Antibody Fv variants against a bacterial antibiotic biosynthesis monooxygenase

The target is a bacterial antibiotic biosynthesis monooxygenase, or possibly one domain of it. The binding site spans a helical stretch, the loop after it and an adjoining strand.

Target sequence: MTVLVTAEVQGQTRQGYEGMFSALSDGLKQAPGFVLHTAHPIEGGWRIIEVWQSKAEADQFFAKQVAPHLPPGIHPKRSIQELHSLLRS

Starting Fv: VH: QVQLVQSGAEVKKPGASVKVSCKASGYTFTTFTMHWVRQAPGQGLEWMGWIKIKKRKTNYAQKVQGRVTMTADTSTSTAYMDLRSLRSDDTAVYYCARGDNDGVLDVWGQGTTVTVSS VL: DIVMTQTPLSLSVTPGQPASISCKSSQSVVNEGNTDELYWYLQKPGQPPQLLIYEAAFRVSGVPDRFSGSGSGTDFTLKISRVEAEDVGIYYCMQSLQDPVTFGQGTKVEIK

In silico complex, binder last:
Amino acid sequence: MTVLVTAEVQGQTRQGYEGMFSALSDGLKQAPGFVLHTAHPIEGGWRIIEVWQSKAEADQFFAKQVAPHLPPGIHPKRSIQELHSLLRS
Amino acid sequence: QVQLVQSGAEVKKPGASVKVSCKASGYTFTTFTMHWVRQAPGQGLEWMGWIKIKKRKTNYAQKVQGRVTMTADTSTSTAYMDLRSLRSDDTAVYYCARGDNDGVLDVWGQGTTVTVSS
Amino acid sequence: DIVMTQTPLSLSVTPGQPASISCKSSQSVVNEGNTDELYWYLQKPGQPPQLLIYEAAFRVSGVPDRFSGSGSGTDFTLKISRVEAEDVGIYYCMQSLQDPVTFGQGTKVEIK
Repeated sequence: MTVLVTAEVQGQTRQGYEGMFSALSDGLKQAPGFVLHTAHPIEGGWRIIEVWQSKAEADQFFAKQVAPHLPPGIHPKRSIQELHSLLRS
Repeated sequence: QVQLVQSGAEVKKPGASVKVSCKASGYTFTTFTMHWVRQAPGQGLEWMGWIKIKKRKTNYAQKVQGRVTMTADTSTSTAYMDLRSLRSDDTAVYYCARGDNDGVLDVWGQGTTVTVSS
Repeated sequence: DIVMTQTPLSLSVTPGQPASISCKSSQSVVNEGNTDELYWYLQKPGQPPQLLIYEAAFRVSGVPDRFSGSGSGTDFTLKISRVEAEDVGIYYCMQSLQDPVTFGQGTKVEIK
């Protein structure tokens, strides 16, 4: 089931996000089930919004490629919701 | 580097008060919550409460409600825990710990030993 | 209050052998975002607790990959695939779904 993954990354900075994005973008594009990635700053951190074809695929990528490489003291709050609809151009 | 440095050990008599400080560095002090957790000798971890620094909102564990006050000084990036009417069973190591919006306690102070004895 | 129950309370492990710690909550610790508010800490002798695993399954950076967390809802497990001398200490699970924040009783892991 396609999911919306929202991560609020308290304490993350623009430089920190850009470093992670640069390191991970190729792996994301190759990841099974990956659909899209967006990000924007919020008060006190950054928000990531992604779409994945399943929760399991999103969790696998996060556990293997993201969580172990986050800066010290950075622990994203993840929210995972089944998508009712997805329309793309 | 995120760091929490606590005040030194205290020895108190029953009925006295203790105020433990926790100085934060390496992050924006006002955007996180500060938790206090204690550990009696040979025992597990016991949550005492938190203070949301920006709004000065607090929530205390029922066991210490009425005897504890948690405050913060944003000009010095220092949180305080004041425990009054001390009893022998308040003897413990007191930790401050930084909490995110989810309550994840990701950085802890070194601990402050408080001994309450007659 | 959500009661967190760890088993066993003590483990004595031969170096290089696996260890497994169970944590059970008295009610679900799943939040509105469908994640588990379940965390694992290690307290090494003479040190404050340190965070190992967040949201049941995700290692923080710097934590060796021999540590893994699993489970959901009310039943959680921390596994150490090959125990080393530096893994000695007391392991705690913690829930932060609701106040009061609560910890398991702790599991002491030592080398025999």

Every structure here is a model, and every effect on binding is calculated rather than measured. Binder residues are labelled heavy or light and numbered sequentially along each chain; all others belong to the target.

At the start, light CDR-L1 lies along the target strand from R78 to Q81, and CDR-L2 faces F62, A63 and P68. Heavy CDR-H3 meets H75 and K77, while CDR-H1 reaches Q10. Each round mutates the baseline, the best design so far, and is compared with it.

Round 1. The mutation is N to Y at light position 34 in CDR-L1, where the asparagine hydrogen-bonds to the backbone of I80. Predicted affinity falls sharply, and the baseline stays. The variant cannot be placed reliably on the target. A bulky ring probably cannot stand in for a small amide so close to the strand.

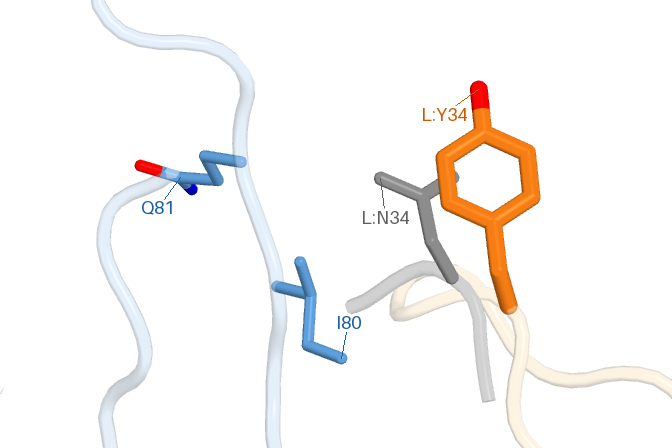
N to Y at light position 34, with the old side chain in gray, the new one in orange, and target I80 and Q81 in blue. Each close-up shows one of several predicted models, with close polar atoms joined by dashes; the discussion ignores those that don't recur across predictions.

Round 2. Heavy position 102 in CDR-H3 goes from D to W, replacing a residue that rests against K77 and forms a salt bridge with it. Predicted binding is about the same, and the mutation is not kept. The tryptophan touches E8, Q10 and K77, while light E37 and light E55 pair with K77. These gains may offset the lost bridge.

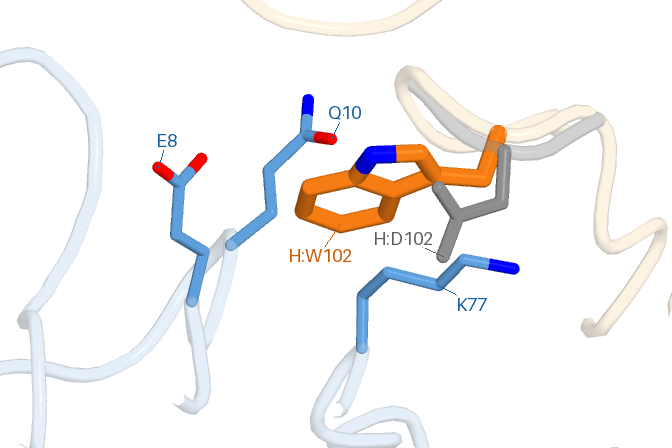
D to W at heavy position 102, with target E8, Q10 and K77.

Round 3. Two mutations come together: D to Y at heavy position 102, the partner of K77, and G to V at light position 33, whose backbone hydrogen-bonds to that of I80. The pair is predicted to destabilize the complex greatly and is dropped. No dependable model of the complex emerges. Since heavy position 102 tolerates tryptophan, crowding by the valine is the likelier cause, though neither mutation is tested alone.

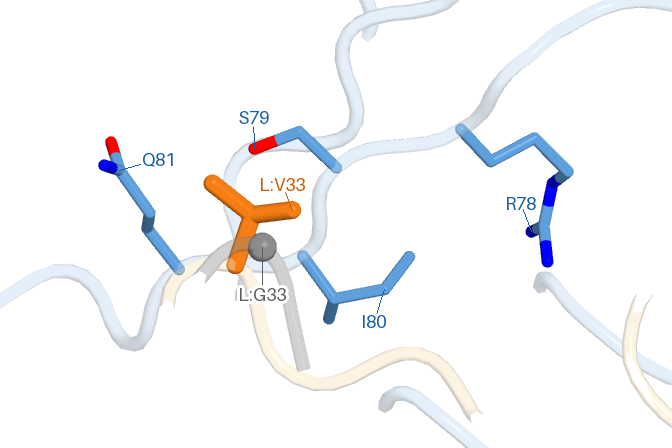
G to V at light position 33, with target R78, S79, I80 and Q81.

Round 4. In CDR-L2, E to L at light position 55 replaces a glutamate that only grazes P76, K77 and R78. The modelled interaction is essentially unchanged, so the baseline stands. The leucine lies against R78, which may compensate for whatever the acid contributes.

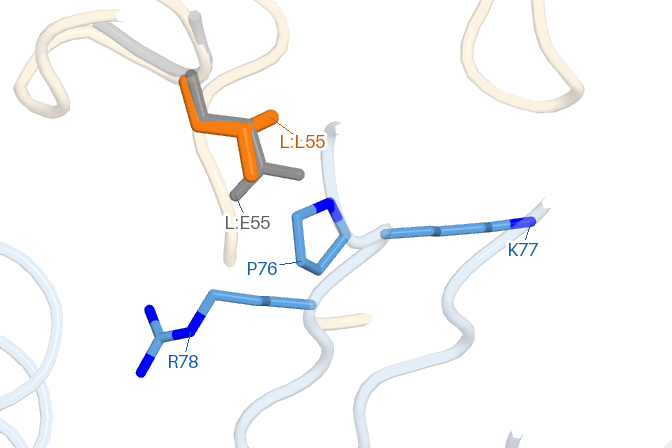
E to L at light position 55, with target P76, K77 and R78.

Round 5. The mutation is A to L at light position 57, a CDR-L2 site with no persistent target contact. Predicted affinity rises, and this variant becomes the baseline. The leucine reaches D59 on the helix, although light Y54 loses contact with P76. The longer side chain probably covers surface that alanine cannot reach.

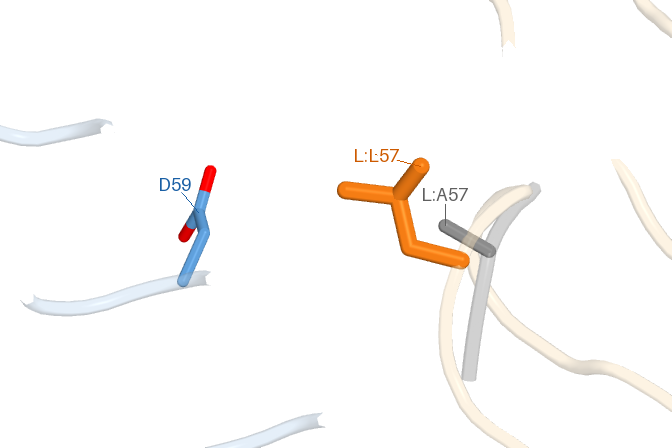
A to L at light position 57, with target D59.

Round 6. E to D at light position 37 shortens a CDR-L1 acid that forms a salt bridge with K77 in the current baseline. Predicted affinity holds level, and the glutamate stays. Aspartate makes the same bridge, suggesting that the flexible lysine accommodates either length.

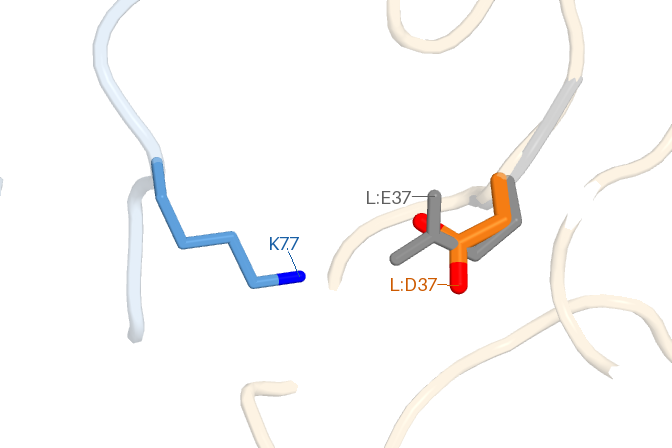
E to D at light position 37, with target K77.

Round 7. Light position 55 goes from E to Q, neutralizing the side chain at the fringe of P76, K77 and R78. The variant is inferior by the score and is set aside. Glutamine remains just as peripheral; hydrogen bonds appear elsewhere, but light L57 loses contact with D59. Leucine also removes the charge, at no evident cost in round 4, so the lost helix contact may matter more.

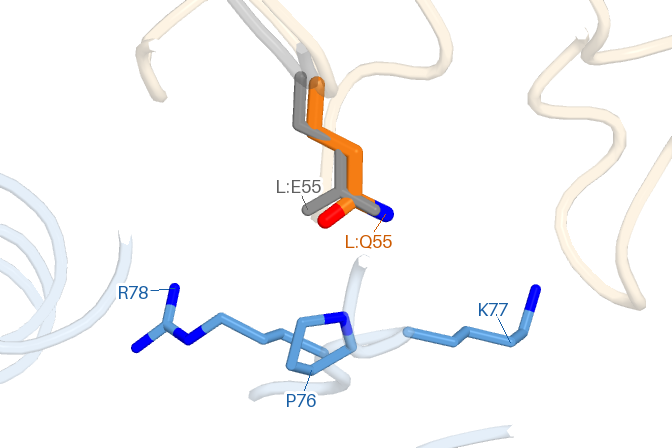
E to Q at light position 55, with target P76, K77 and R78.

Round 8. CDR-H1 takes F to Y at heavy position 32, which leans on Q10, and T to S at heavy position 33, which has no stable target contact. Predicted binding scarcely moves, and neither is retained. Tyrosine still meets Q10 and serine stays out of contact, as suits such conservative changes.

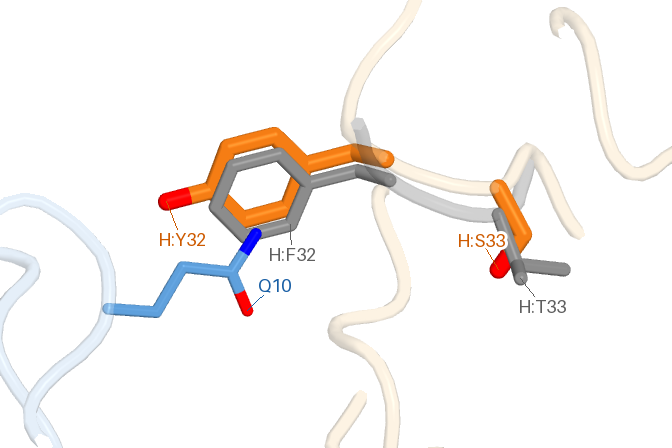
F to Y at heavy position 32 and T to S at heavy position 33, with target Q10.

Round 9. V to L at heavy position 104 lengthens a CDR-H3 residue that makes no consistent contact with the target. This is predicted to strengthen binding and joins the baseline. The leucine settles against H75, its extra carbon apparently giving it the reach to meet the histidine ring.

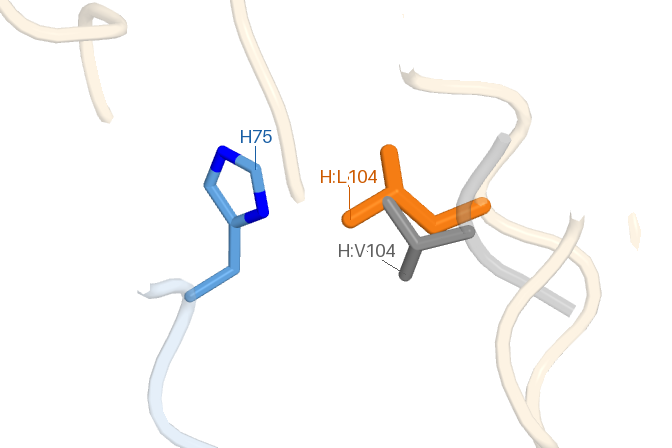
V to L at heavy position 104, with target H75.

Round 10. The mutation is N to S at light position 34, where asparagine both touches I80 and hydrogen-bonds to its backbone. The modelled interaction gets weaker, so asparagine remains. Serine only brushes K55 and I80, although CDR-H1 gains contacts with Q10. Together with round 1, this suggests a need for a precise fit, with serine too short and tyrosine too large.

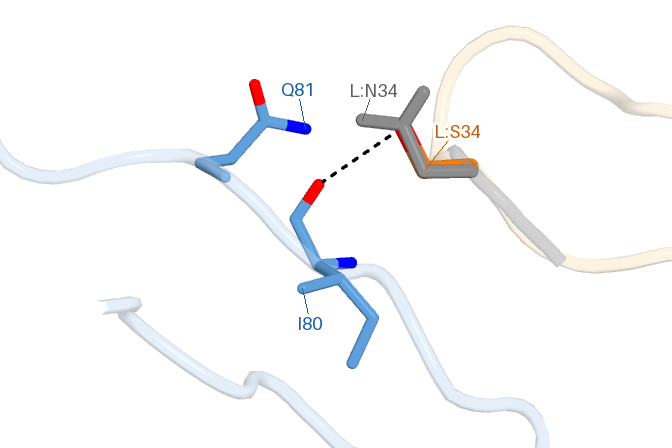
N to S at light position 34, with target I80 and Q81.

Round 11. G to D at heavy position 103 in CDR-H3 is paired with V to Y at light position 101 in CDR-L3. Neither original residue has a lasting target contact. Predicted affinity rises substantially, and both mutations enter the baseline. The new residues also stay off the target, but heavy D100 now hydrogen-bonds to H75, and heavy N101 bonds to the H75 backbone and lies against K77. Heavy D102 lets go of K77, and light S61 of P68. The pair may reshape or brace CDR-H3, but their separate contributions are unknown.

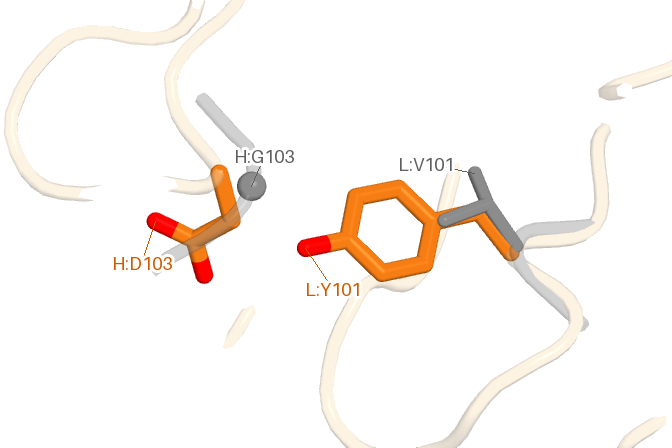
G to D at heavy position 103 and V to Y at light position 101, with no target residue near enough to be drawn.

Round 12. CDR-L2 takes F to V at light position 58 and S to M at light position 61. The phenylalanine contacts F62, A63, A67 and R78, and the serine hydrogen-bonds to the backbone of A67 and L70. The combination is predicted to weaken binding and is not adopted. Valine retains only F62, while methionine trades the hydrogen bonds for contact with P68 and P72. Either loss could account for the result.

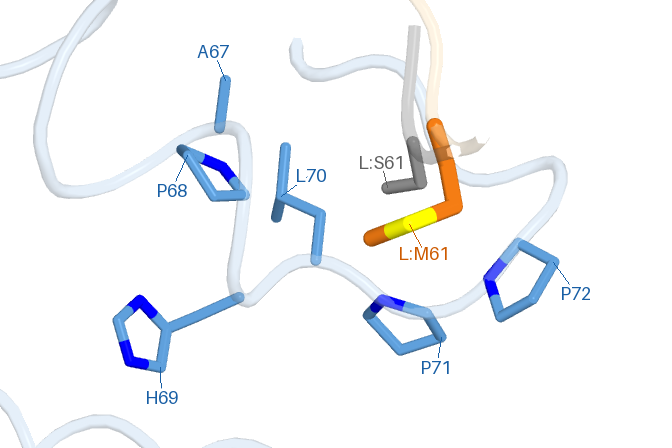
S to M at light position 61, with target residues A67 through P72.

Round 13. R to W at light position 59 replaces a CDR-L2 arginine that rests on P68. The modelled interaction gets much weaker, and the baseline is unchanged. Tryptophan keeps P68 and adds K64, so the contacts do not explain the drop.

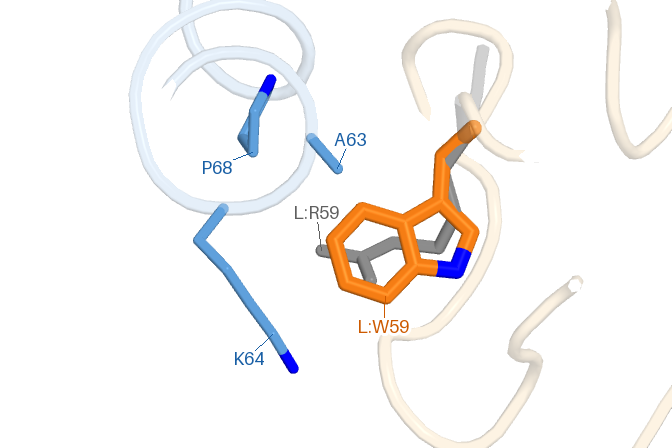
R to W at light position 59, with target A63, K64 and P68.

Round 14. The mutations are G to M at light position 33, which shares a backbone hydrogen bond with I80, and E to W at light position 55, which by now forms a salt bridge with K77. Predicted affinity falls, and both are discarded. Methionine preserves the backbone bond and touches K77 and S79, while tryptophan meets P76 and K77. However, K77 loses its bridges to light positions 37 and 55, and light T35 leaves R78. The added bulk probably fails to repay those losses.

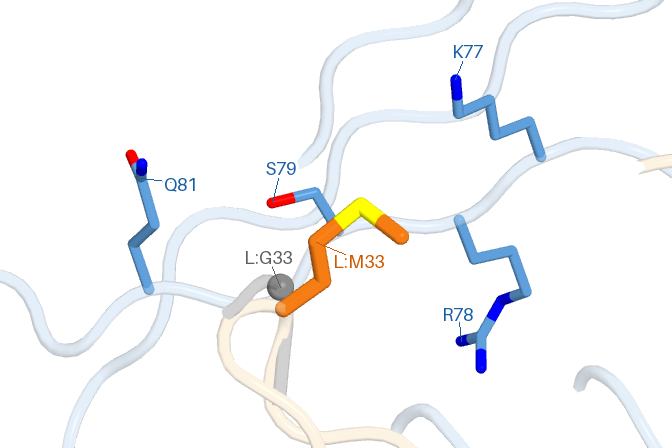
G to M at light position 33, with target K77, R78, S79 and Q81.

Round 15. Y to R at light position 54 alters a framework residue that sits against H75. This is predicted to destabilize the complex severely, so tyrosine stays. Arginine merely skims P76, and the bridge from light E55 to K77 disappears, along with CDR-L2 contacts to R78 and P68. A flexible positive side chain is probably a poor substitute for a ring beside this basic stretch.

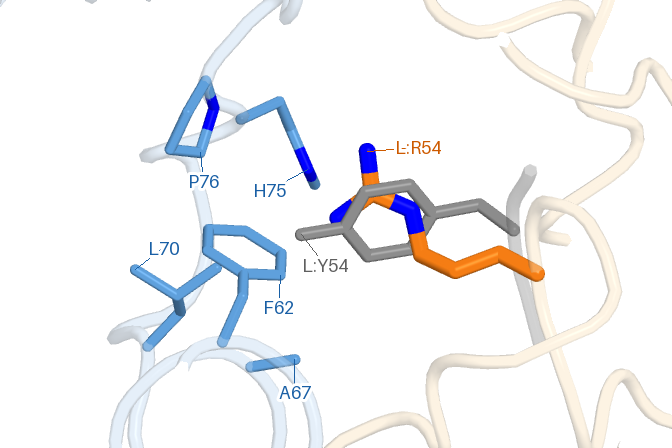
Y to R at light position 54, with target F62, A67, L70, H75 and P76.

Round 16. T to V at light position 35, which contacts R78, accompanies F to Y at light position 58, which covers F62, A63, A67 and R78. By the score the variant is inferior, and the baseline holds. Tyrosine keeps the ring's contacts and adds hydrogen bonds to D59 and R78, but valine hardly reaches the strand. The cost may come from that looser contact or from burying the new hydroxyl; this round cannot separate them.

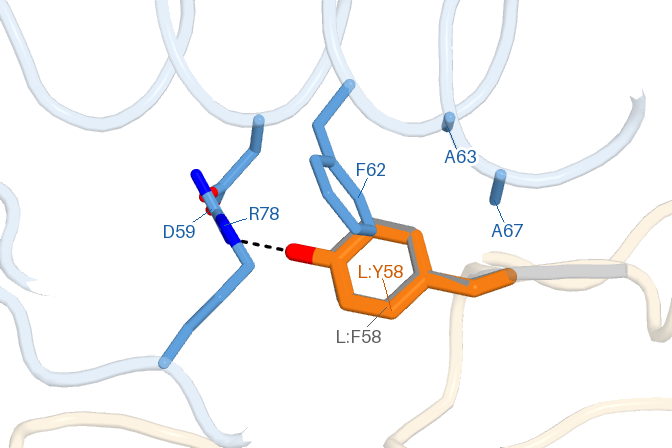
F to Y at light position 58, with target D59, F62, A63, A67 and R78.

The best design overall is the baseline set in round 11, with predicted binding far stronger than at the start. It carries A to L at light position 57, V to Y at light position 101, G to D at heavy position 103 and V to L at heavy position 104.

Final Fv: VH: QVQLVQSGAEVKKPGASVKVSCKASGYTFTTFTMHWVRQAPGQGLEWMGWIKIKKRKTNYAQKVQGRVTMTADTSTSTAYMDLRSLRSDDTAVYYCARGDNDDLLDVWGQGTTVTVSS VL: DIVMTQTPLSLSVTPGQPASISCKSSQSVVNEGNTDELYWYLQKPGQPPQLLIYEALFRVSGVPDRFSGSGSGTDFTLKISRVEAEDVGIYYCMQSLQDPYTFGQGTKVEIK

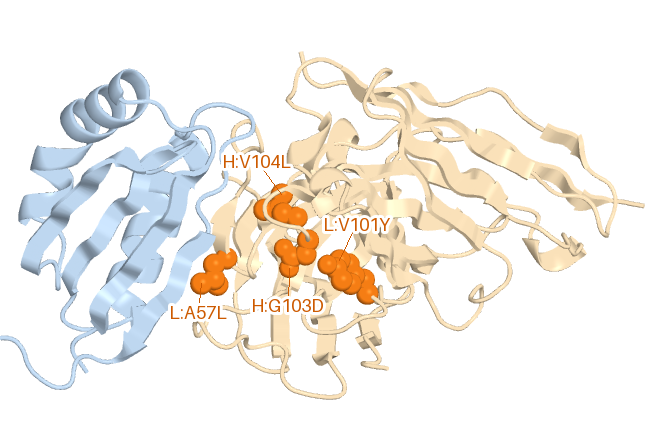
The whole final complex, with the target in pale blue, the binder in pale orange and the side chains that differ from the start as orange spheres.

The predictions favor a binder that surrounds H75, with an aromatic ring at light position 54, leucine at heavy position 104, heavy D106 alongside, and hydrogen bonds from heavy D100 and heavy N101. Heavy D103 and light Y101 are favored as a pair, apparently as indirect support. Toward the helix and loop, the preferred side chains are the hydrophobic light L57 and light F58, with light R59 against P68 and the small, polar light S61 bonding to backbone. Along the strand, the models favor light G33, light N34 and light T35, with acids at light positions 37 and 55 facing K77.

There is some latitude in the designs where it is tested: tryptophan at heavy position 102, aspartate at light position 37, leucine at light position 55 and conservative CDR-H1 changes all leave predicted binding level. The predictions argue most strongly against tyrosine at light position 34, arginine at light position 54, tryptophan at light position 59, and valine at light position 33 combined with tyrosine at heavy position 102. They also disfavor serine at light position 34, glutamine at light position 55, and combinations that add bulk at the expense of existing hydrogen bonds or salt bridges.